The target is a DivIVA domain-containing protein from Bacillota, possibly a single domain of it. Its site is largely helical, with leucines and aromatic side chains flanked by charged residues.

Target sequence: MFKLYSAKEVRALVQRLKEEYDGVLKRQRELTEEIREDNRRLRARLSVLEGQRGEVSEALMRAVAEGERIKKEGSEQAENDRKELKLLCDKCRLLSDRLSAQYPDEEDVRDFQAFTHSLRVYLGEEEDEEPAFDMEEVLNPKQPLDLSKLCRELGLMEEES

Starting 83-residue minibinder: DERKEEVKEDIFAIKLLMILLLKLQLQRIERAIEKAEDDDDDEEGEERLKKLKKQKKAVEDQIDSLKDRIIEMMEEAEEEDDD

A model of the two together, with the target as the first chain:
């Protein structure tokens, strides 16, 4: 038993196989182009987000530079600078204690708490003045601290209108 | 969700506060160095000045490390928005 294939039938079979193979290639090209389009869209979104983050970074850099310019005074300024830094450090210690209670497993919160402790010890090696605020009020503040508001009060961010 | 966003914002603000505290401390150290250069000519003064300059370098390095970490956090947040 054998099947006879005419030259016409062989050419038709080859043409069908070529069309099927070309169809597979076309589907693969379409998938590749879709992936490239998604990649372009994601990169455009990344560029927009980077621009927004850059604006925050520039605002911070301006706030830090302004803080440096404000601190330019005589010998009495050195004592005021220590007192102001100690007050700010004590506020950050309160914040670190509250954040530690809120996020007990967060490593960055523990690092912040250790940092505020180390800075307080360093400042305490110099002659200390008594704190201006009640220790009970420091340990049990009536309102939650707002980090964004604190940053604005310190001049690190522009105030909202 | 919202709780994850609050944690990231709080951590970001913590690092900014640490940079602020370090910059203020750097100003104090620089002022102390300037005063020590004017007042001290003996061996005790030279040792104190050397200690102050070492502290200055340590503070500057900490500031740079925090700035680098903040940049990394901003890049990580952008990658997560691709979900």
């Amino acid at each position: 038993m054998f099947k006879l294939y005419s030259a016409k039938e062989v050419r038709a079979l080859v043409q069908r196989l070529k069309e099927e193979y070309d169809g597979v290639l076309k589907r693969q090209r379409e998938l590749t182009e879709e992936i490239r389009e998604d990649n372009r869209r994601l990169r455009a979104r990344l560029s927009v987000l980077e621009g927004q983050r850059g604006e925050v970074s520039e605002a911070l850099m301006r706030a830090v530079a302004e803080g440096e310019r404000i601190k330019k005074e005589g010998s009495e300024q050195a004592e005021n600078d220590r007192k102001e830094l100690k007050l700010l450090c004590d506020k950050c210690r309160l914040l670190s204690d509250r954040l530690s209670a809120q996020y007990p497993d967060e490593e960055d919160v523990r690092d912040f708490q250790a940092f505020t402790h180390s800075l307080r010890v360093y400042l305490g090696e110099e002659e200390d003045e008594e704190p201006a605020f009640d220790m009970e009020e420091v340990l049990n503040p009536k309102q939650p601290l707002d980090l964004s508001k604190l940053c604005r009060e310190l001049g690190l961010m522009e105030e909202e209108s | 969700d919202e709780r994850k966003e609050e944690v990231k914002e709080d951590i970001f603000a913590i690092k900014l506060l640490m940079i602020l505290l370090l910059k203020l401390q750097l100003q104090r150290i620089e002022r102390a160095i300037e005063k020590a250069e004017d007042d001290d000519d003996d061996e005790e003064g030279e040792e104190r000045l050397k200690k102050l300059k070492k502290q200055k370098k340590a503070v500057e390095d900490q500031i740079d490390s925090l700035k680098d970490r903040i940049i990394e956090m901003m890049e990580e947040a952008e990658e997560e928005d691709d979900d």

Nothing here was measured: all structures and binding effects were computed. Every mutation was in the binder, which initially met the target through its first helix. Each step was compared with the parent, the best design up to then.

The first step was M18→Q + L20→K + Q55→E. M18 had rested on target F112 and F115, L20 on target L88, L154 and L156, while Q55 grazed target Y122. The predicted call was that binding went sharply up, and this became the parent. In a shifted pose, Q18 kept its aromatic partners, E55 lost contact, and K20 retained target L88 while forming a salt bridge to target E153. Lysine may suit this greasy but acid-edged spot, though no mutation was isolated.

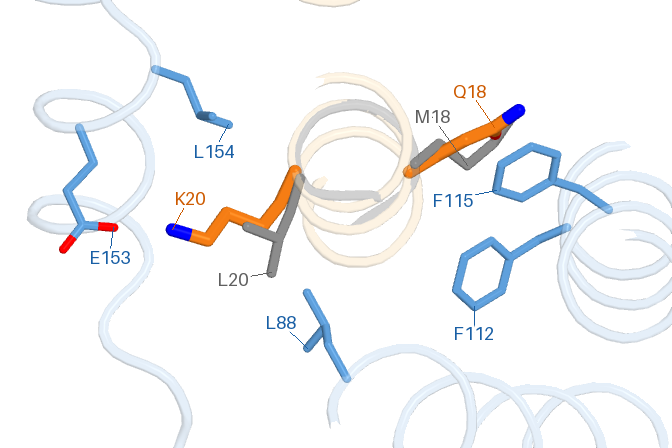
L20→K and M18→Q near target L88, F112, F115 and E153, with the old binder overlaid on the new pose (old side chains gray, new orange, target blue). The close-ups each come from a single predicted structure, whose polar contacts are dashed; only those that persist from model to model count as bonds in the text.

Next came E6→Y + L17→I + L24→Y + Q25→V. L17 had touched target C92, F112, L145 and L150, and L24 target E84 and L85; E6 and Q25 made only glancing contacts. With these applied, binding was predicted to weaken greatly. Y24 hydrogen-bonded to target E84, but the pose moved and I17 lost target C92, perhaps because isoleucine branches nearer the backbone.

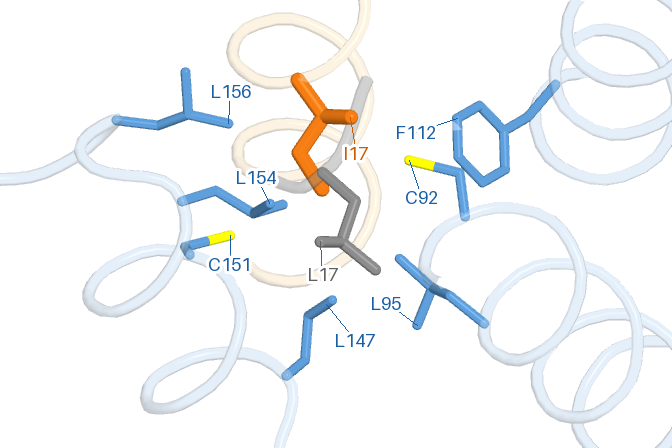
L17→I beside target C92, F112 and L156.

V7→L + L17→G + L24→M replaced the same leucines, plus a valine lying against target Y103 and E106. The result was a far weaker binder in the model, with no reliable placement. Glycine probably removed a hydrophobic anchor and loosened the helix.

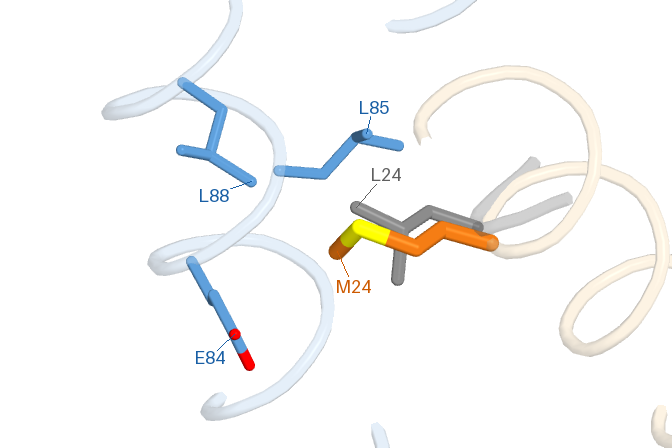
L24→M beside target E84, L85 and L88.

In V7→L + A13→I + L21→M + L24→M, the additional sites were A13, which skimmed target L145 and L147, and L21, set among target L88, C89, C92, F115 and L119. The computed verdict was that binding rose, making this the parent. L7 and M24 kept their predecessors' partners, I13 settled on target L147, and M21 added target L85 and F112. Longer hydrophobic side chains plausibly filled the surface better. The shared mutations also pointed to G17 as the previous step's problem.

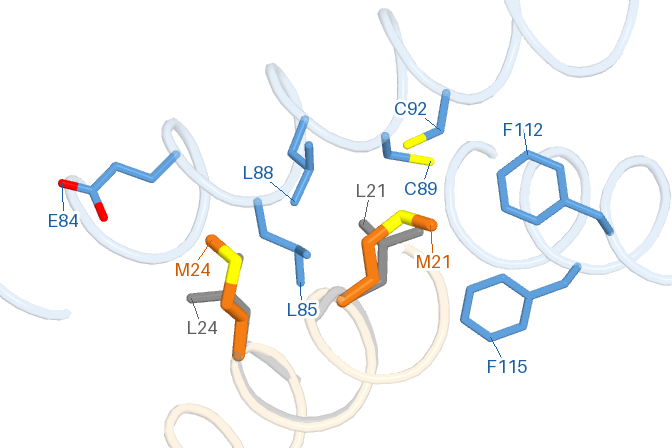
L21→M and L24→M among target E84, L85, C92 and F112.

K15→R + R28→I + R69→K changed a salt bridge to target D108, a residue against target D81 and R82, and one without steady contact, respectively. Binding was expected to stay about the same, and the parent was kept. R15 preserved the bridge and I28 added target L85, suggesting some tolerance at both positions.

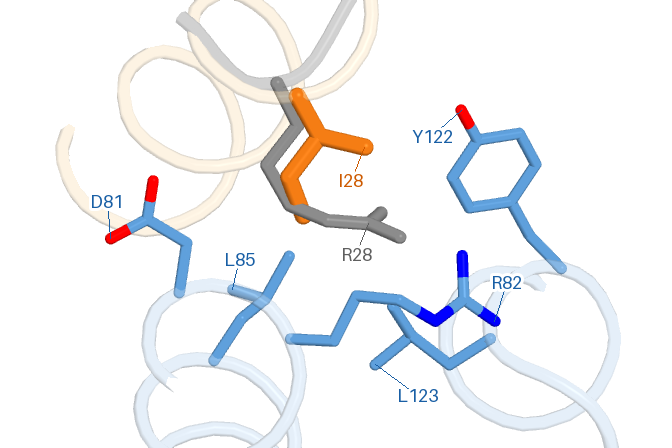
R28→I beside target D81, R82 and L85.

Before L17→R + R28→Q + K67→D, L17 sat on target C92 and F112, R28 on target D81 and R82, and K67 on target L156. The variant became a much weaker predicted binder. The pose shifted, R17 and Q28 hydrogen-bonded to the target backbone, and D67 lost contact. Arginine's charge likely fitted poorly in leucine's hydrophobic seat.

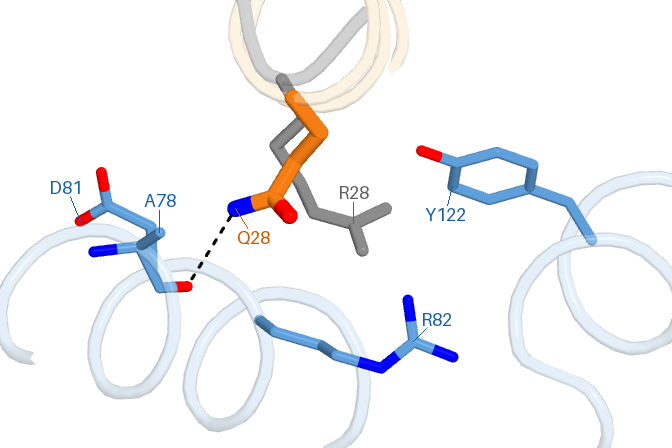
R28→Q near target A78, D81 and R82, with the old binder overlaid on the new pose.

D10→Y + I11→W + F12→N altered adjacent residues. D10 had touched target L99 and hydrogen-bonded to target Y103, I11 met target E106 and D108, and F12 brushed target C151. Predicted binding fell steeply, and no dependable pose emerged. The new rings may have crowded this end of the site.

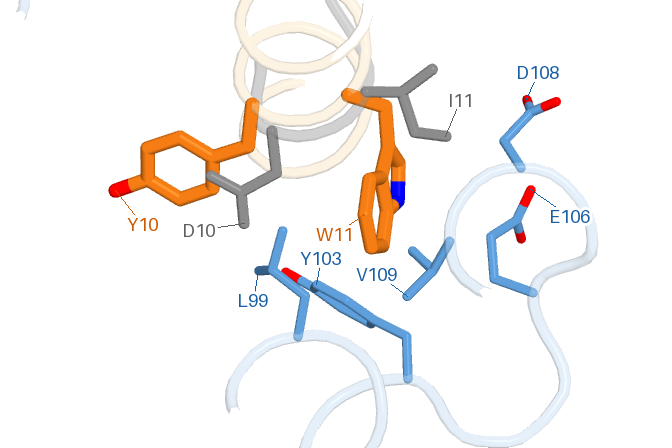
D10→Y and I11→W near target Y103, E106 and D108, with the variant overlaid on the parent's pose.

In Q25→L + K35→V + M74→I, only Q25 had steady contacts, touching target L85 and hydrogen-bonding to target Y122. Binding was modelled to weaken. L25 added target L119 but could not make the hydrogen bond, a possible cause, although the other mutations could have acted indirectly.

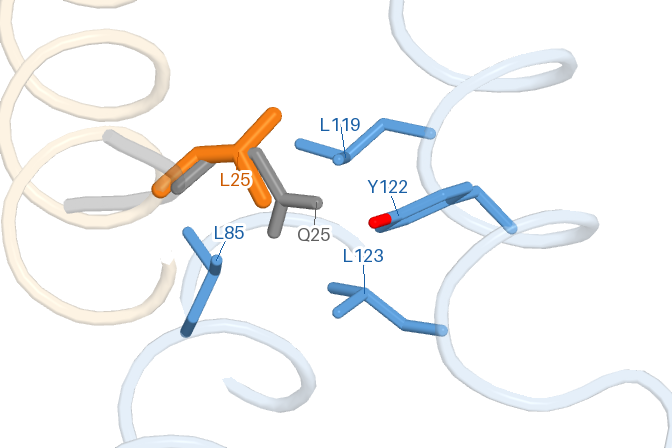
Q25→L beside target L85, L119 and Y122.

K15→Y + L16→V + M21→F + K23→W changed the bridge to target D108, L16 on target L150, C151 and L154, M21 in its hydrophobic pocket, and K23, hydrogen-bonded to the backbone of target L154. The model gave a far weaker binder. In a shifted pose, Y15 hydrogen-bonded to target D108, V16 and W23 lost contact, and F21 lost target C89, C92 and F112. A rigid ring may follow this pocket less well than methionine.

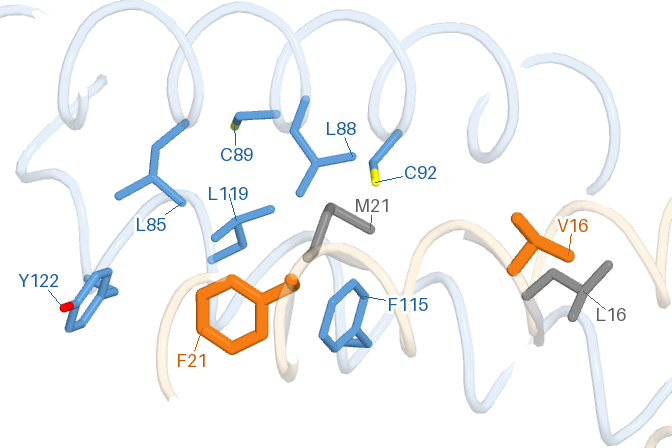
M21→F and L16→V, with target L88, C89, C92 and F115.

L17→I + M24→Q + K67→R + I70→V involved L17 on target C92 and F112, M24 on target E84 and L85, and second-helix residues on target L156. The predicted call was that binding went far down. R67 and V70 held target L156, but Q24 lost target E84 and I17 again missed target C92, hinting that shape mattered alongside hydrophobicity.

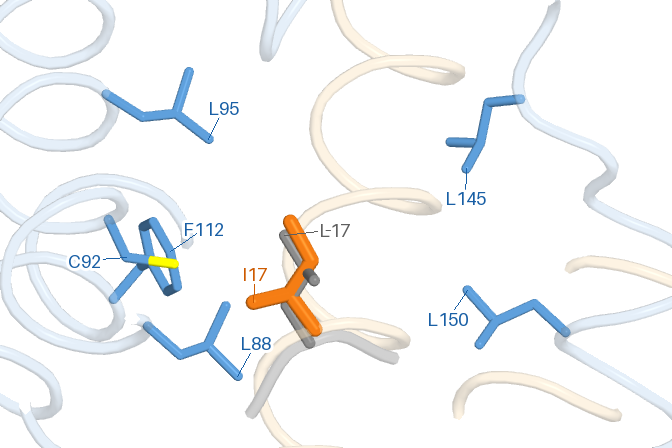
L17→I beside target C92 and F112.

D10→P + K15→R + L17→M + R31→K revisited the contacts with target Y103, D108 and C92, and changed R31, which lay along target Q77 and A78 and bridged to target D81. Binding was expected to weaken. Both salt bridges survived and M17 added target L88, but P10 lost target Y103. Proline may also have distorted the helix.

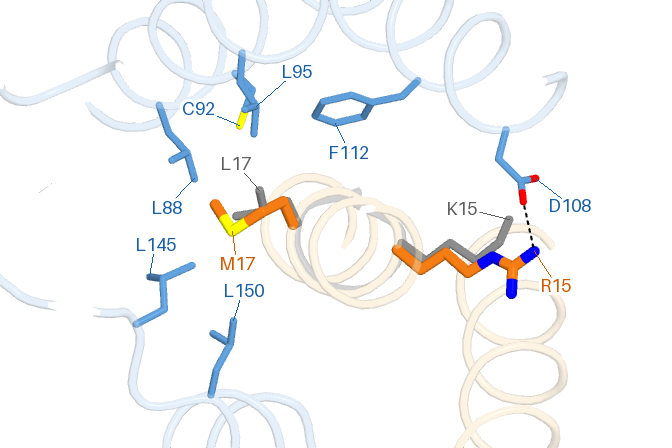
L17→M and K15→R near target L88, C92, D108 and F112.

Before I13→A + M21→A + Q25→I + E55→D, I13 covered target L147, M21 filled its pocket, Q25 bonded to target Y122, and E55 skimmed that ring. The variant was a weaker binder by prediction. A21 retained only target L88 and F115, A13 and I25 made faint contacts, and D55 had no steady partner. The alanines probably left hydrophobic surface uncovered.

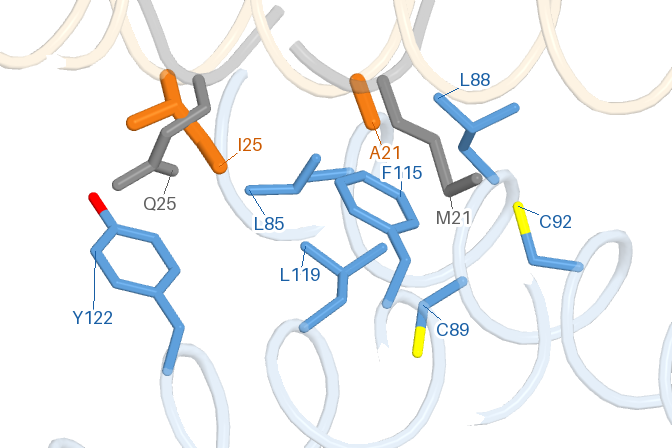
M21→A and Q25→I near target L88, F115 and Y122.

K15→I + K20→E + L22→F + R31→K replaced residues touching target D108, L88, F115 and D81, respectively. Computed binding dropped sharply, with no trustworthy pose. Losing the charge at 15 and reversing it at 20 plausibly suited the target's acidic residues poorly.

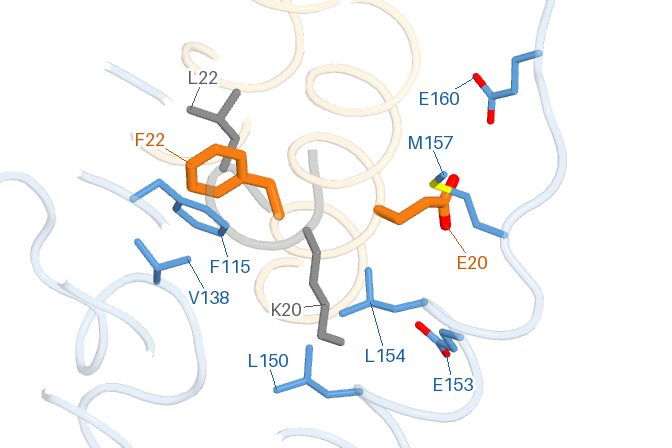
K20→E and L22→F near target F115, E153 and L154.

K15→E + Q18→R + Q25→E + R31→L changed the bridges to target D108 and D81, Q18 on target F112 and F115, and Q25 on target Y122. Binding was predicted to weaken severely, and the binder's placement was uncertain. Neither salt bridge remained chemically possible, and E15 might have repelled target D108.

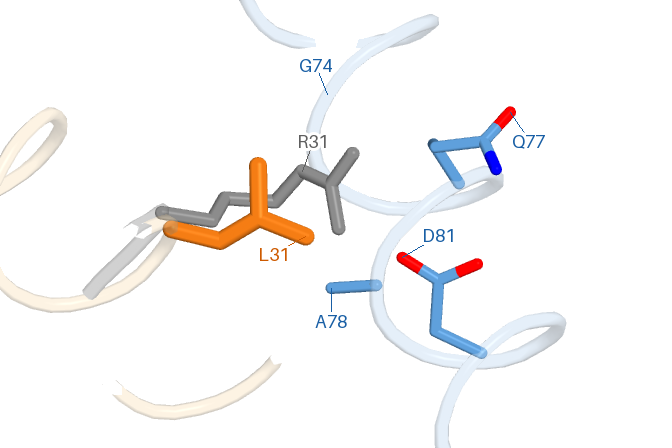
R31→L near target Q77, A78 and D81, with the variant overlaid on the parent's pose.

In I11→Y + I13→F + I19→S, the isoleucines had touched target E106 and D108, target L147, and target L154, respectively. The modelled binder became much weaker. Y11 hydrogen-bonded to target E106, but F13 traded target L147 for L95 and S19 lost contact. The new bond apparently could not offset the disturbed hydrophobic packing.

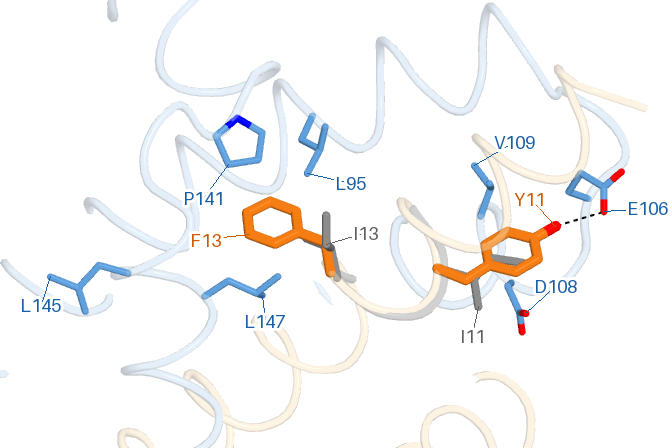
I11→Y and I13→F near target L95, E106 and L147.

E6→K + L7→F + D10→M + E78→R centred on target Y103, which E6 grazed, L7 touched and D10 hydrogen-bonded; binder E78 had no steady partner. Predicted binding was about flat, so the parent stayed. F7 and M10 kept the same neighbours without the hydrogen bond, suggesting that nonpolar contact could substitute for it.

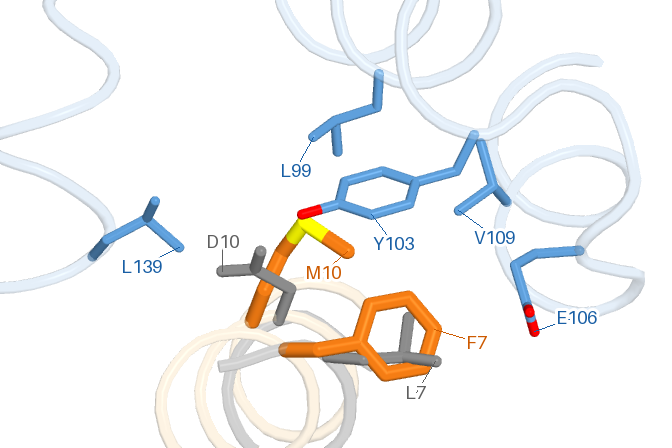
D10→M and L7→F beside target L99, Y103 and E106.

F12→R + K20→E + R31→Q + I70→R replaced a light touch on target C151 and contacts with target L88, D81 and L156, respectively. Binding was expected to weaken. The pose shifted, R12 and R70 lost contact, and E20 and Q31 only grazed their partners. The lost salt bridge and hydrophobic cover probably both contributed.

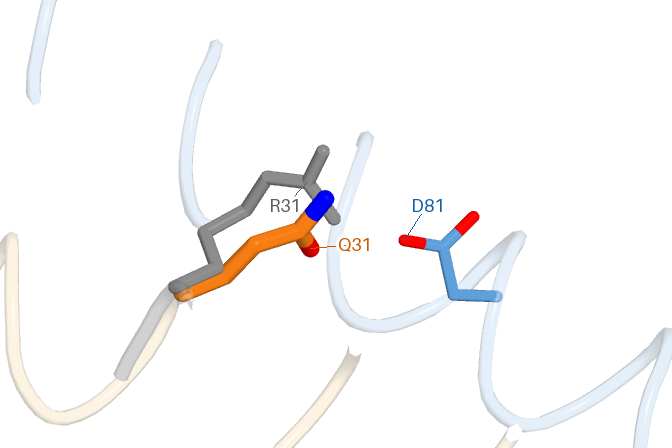
R31→Q beside target D81, with the old binder overlaid on the new pose.

The best design came from the fourth step, carrying V7→L + A13→I + M18→Q + L20→K + L21→M + L24→M + Q55→E. It was predicted to bind far better than the start, with a confidently modelled interface.

Final sequence: DERKEELKEDIFIIKLLQIKMLKMQLQRIERAIEKAEDDDDDEEGEERLKKLKKEKKAVEDQIDSLKDRIIEMMEEAEEEDDD

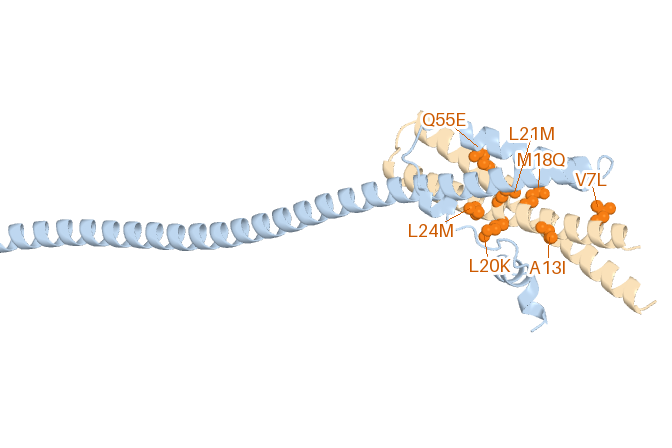
The final complex, with the target pale blue, the binder pale orange and side chains differing from the start as orange spheres.

Since mutations came in groups, individual preferences remain inferences. The predictions favored a hydrophobic core with leucine at binder position 17 against target C92 and F112, and flexible methionines at 21 and 24 around target L85. Aliphatic residues at binder positions 13, 16, 19 and 70 covered the target's L147 to L156 stretch. Around that core, they favored binder K20, positive side chains at 15 and 31 facing target D108 and D81, and Q25 bonded to target Y122. Binder positions 7, 10 and 28 tolerated some hydrophobic replacements. The changes to avoid, on these predictions, were replacing L17, shrinking M21, placing acids at 15 or 20, putting proline in the first helix, and introducing aromatic rings at 11, 13 or 21.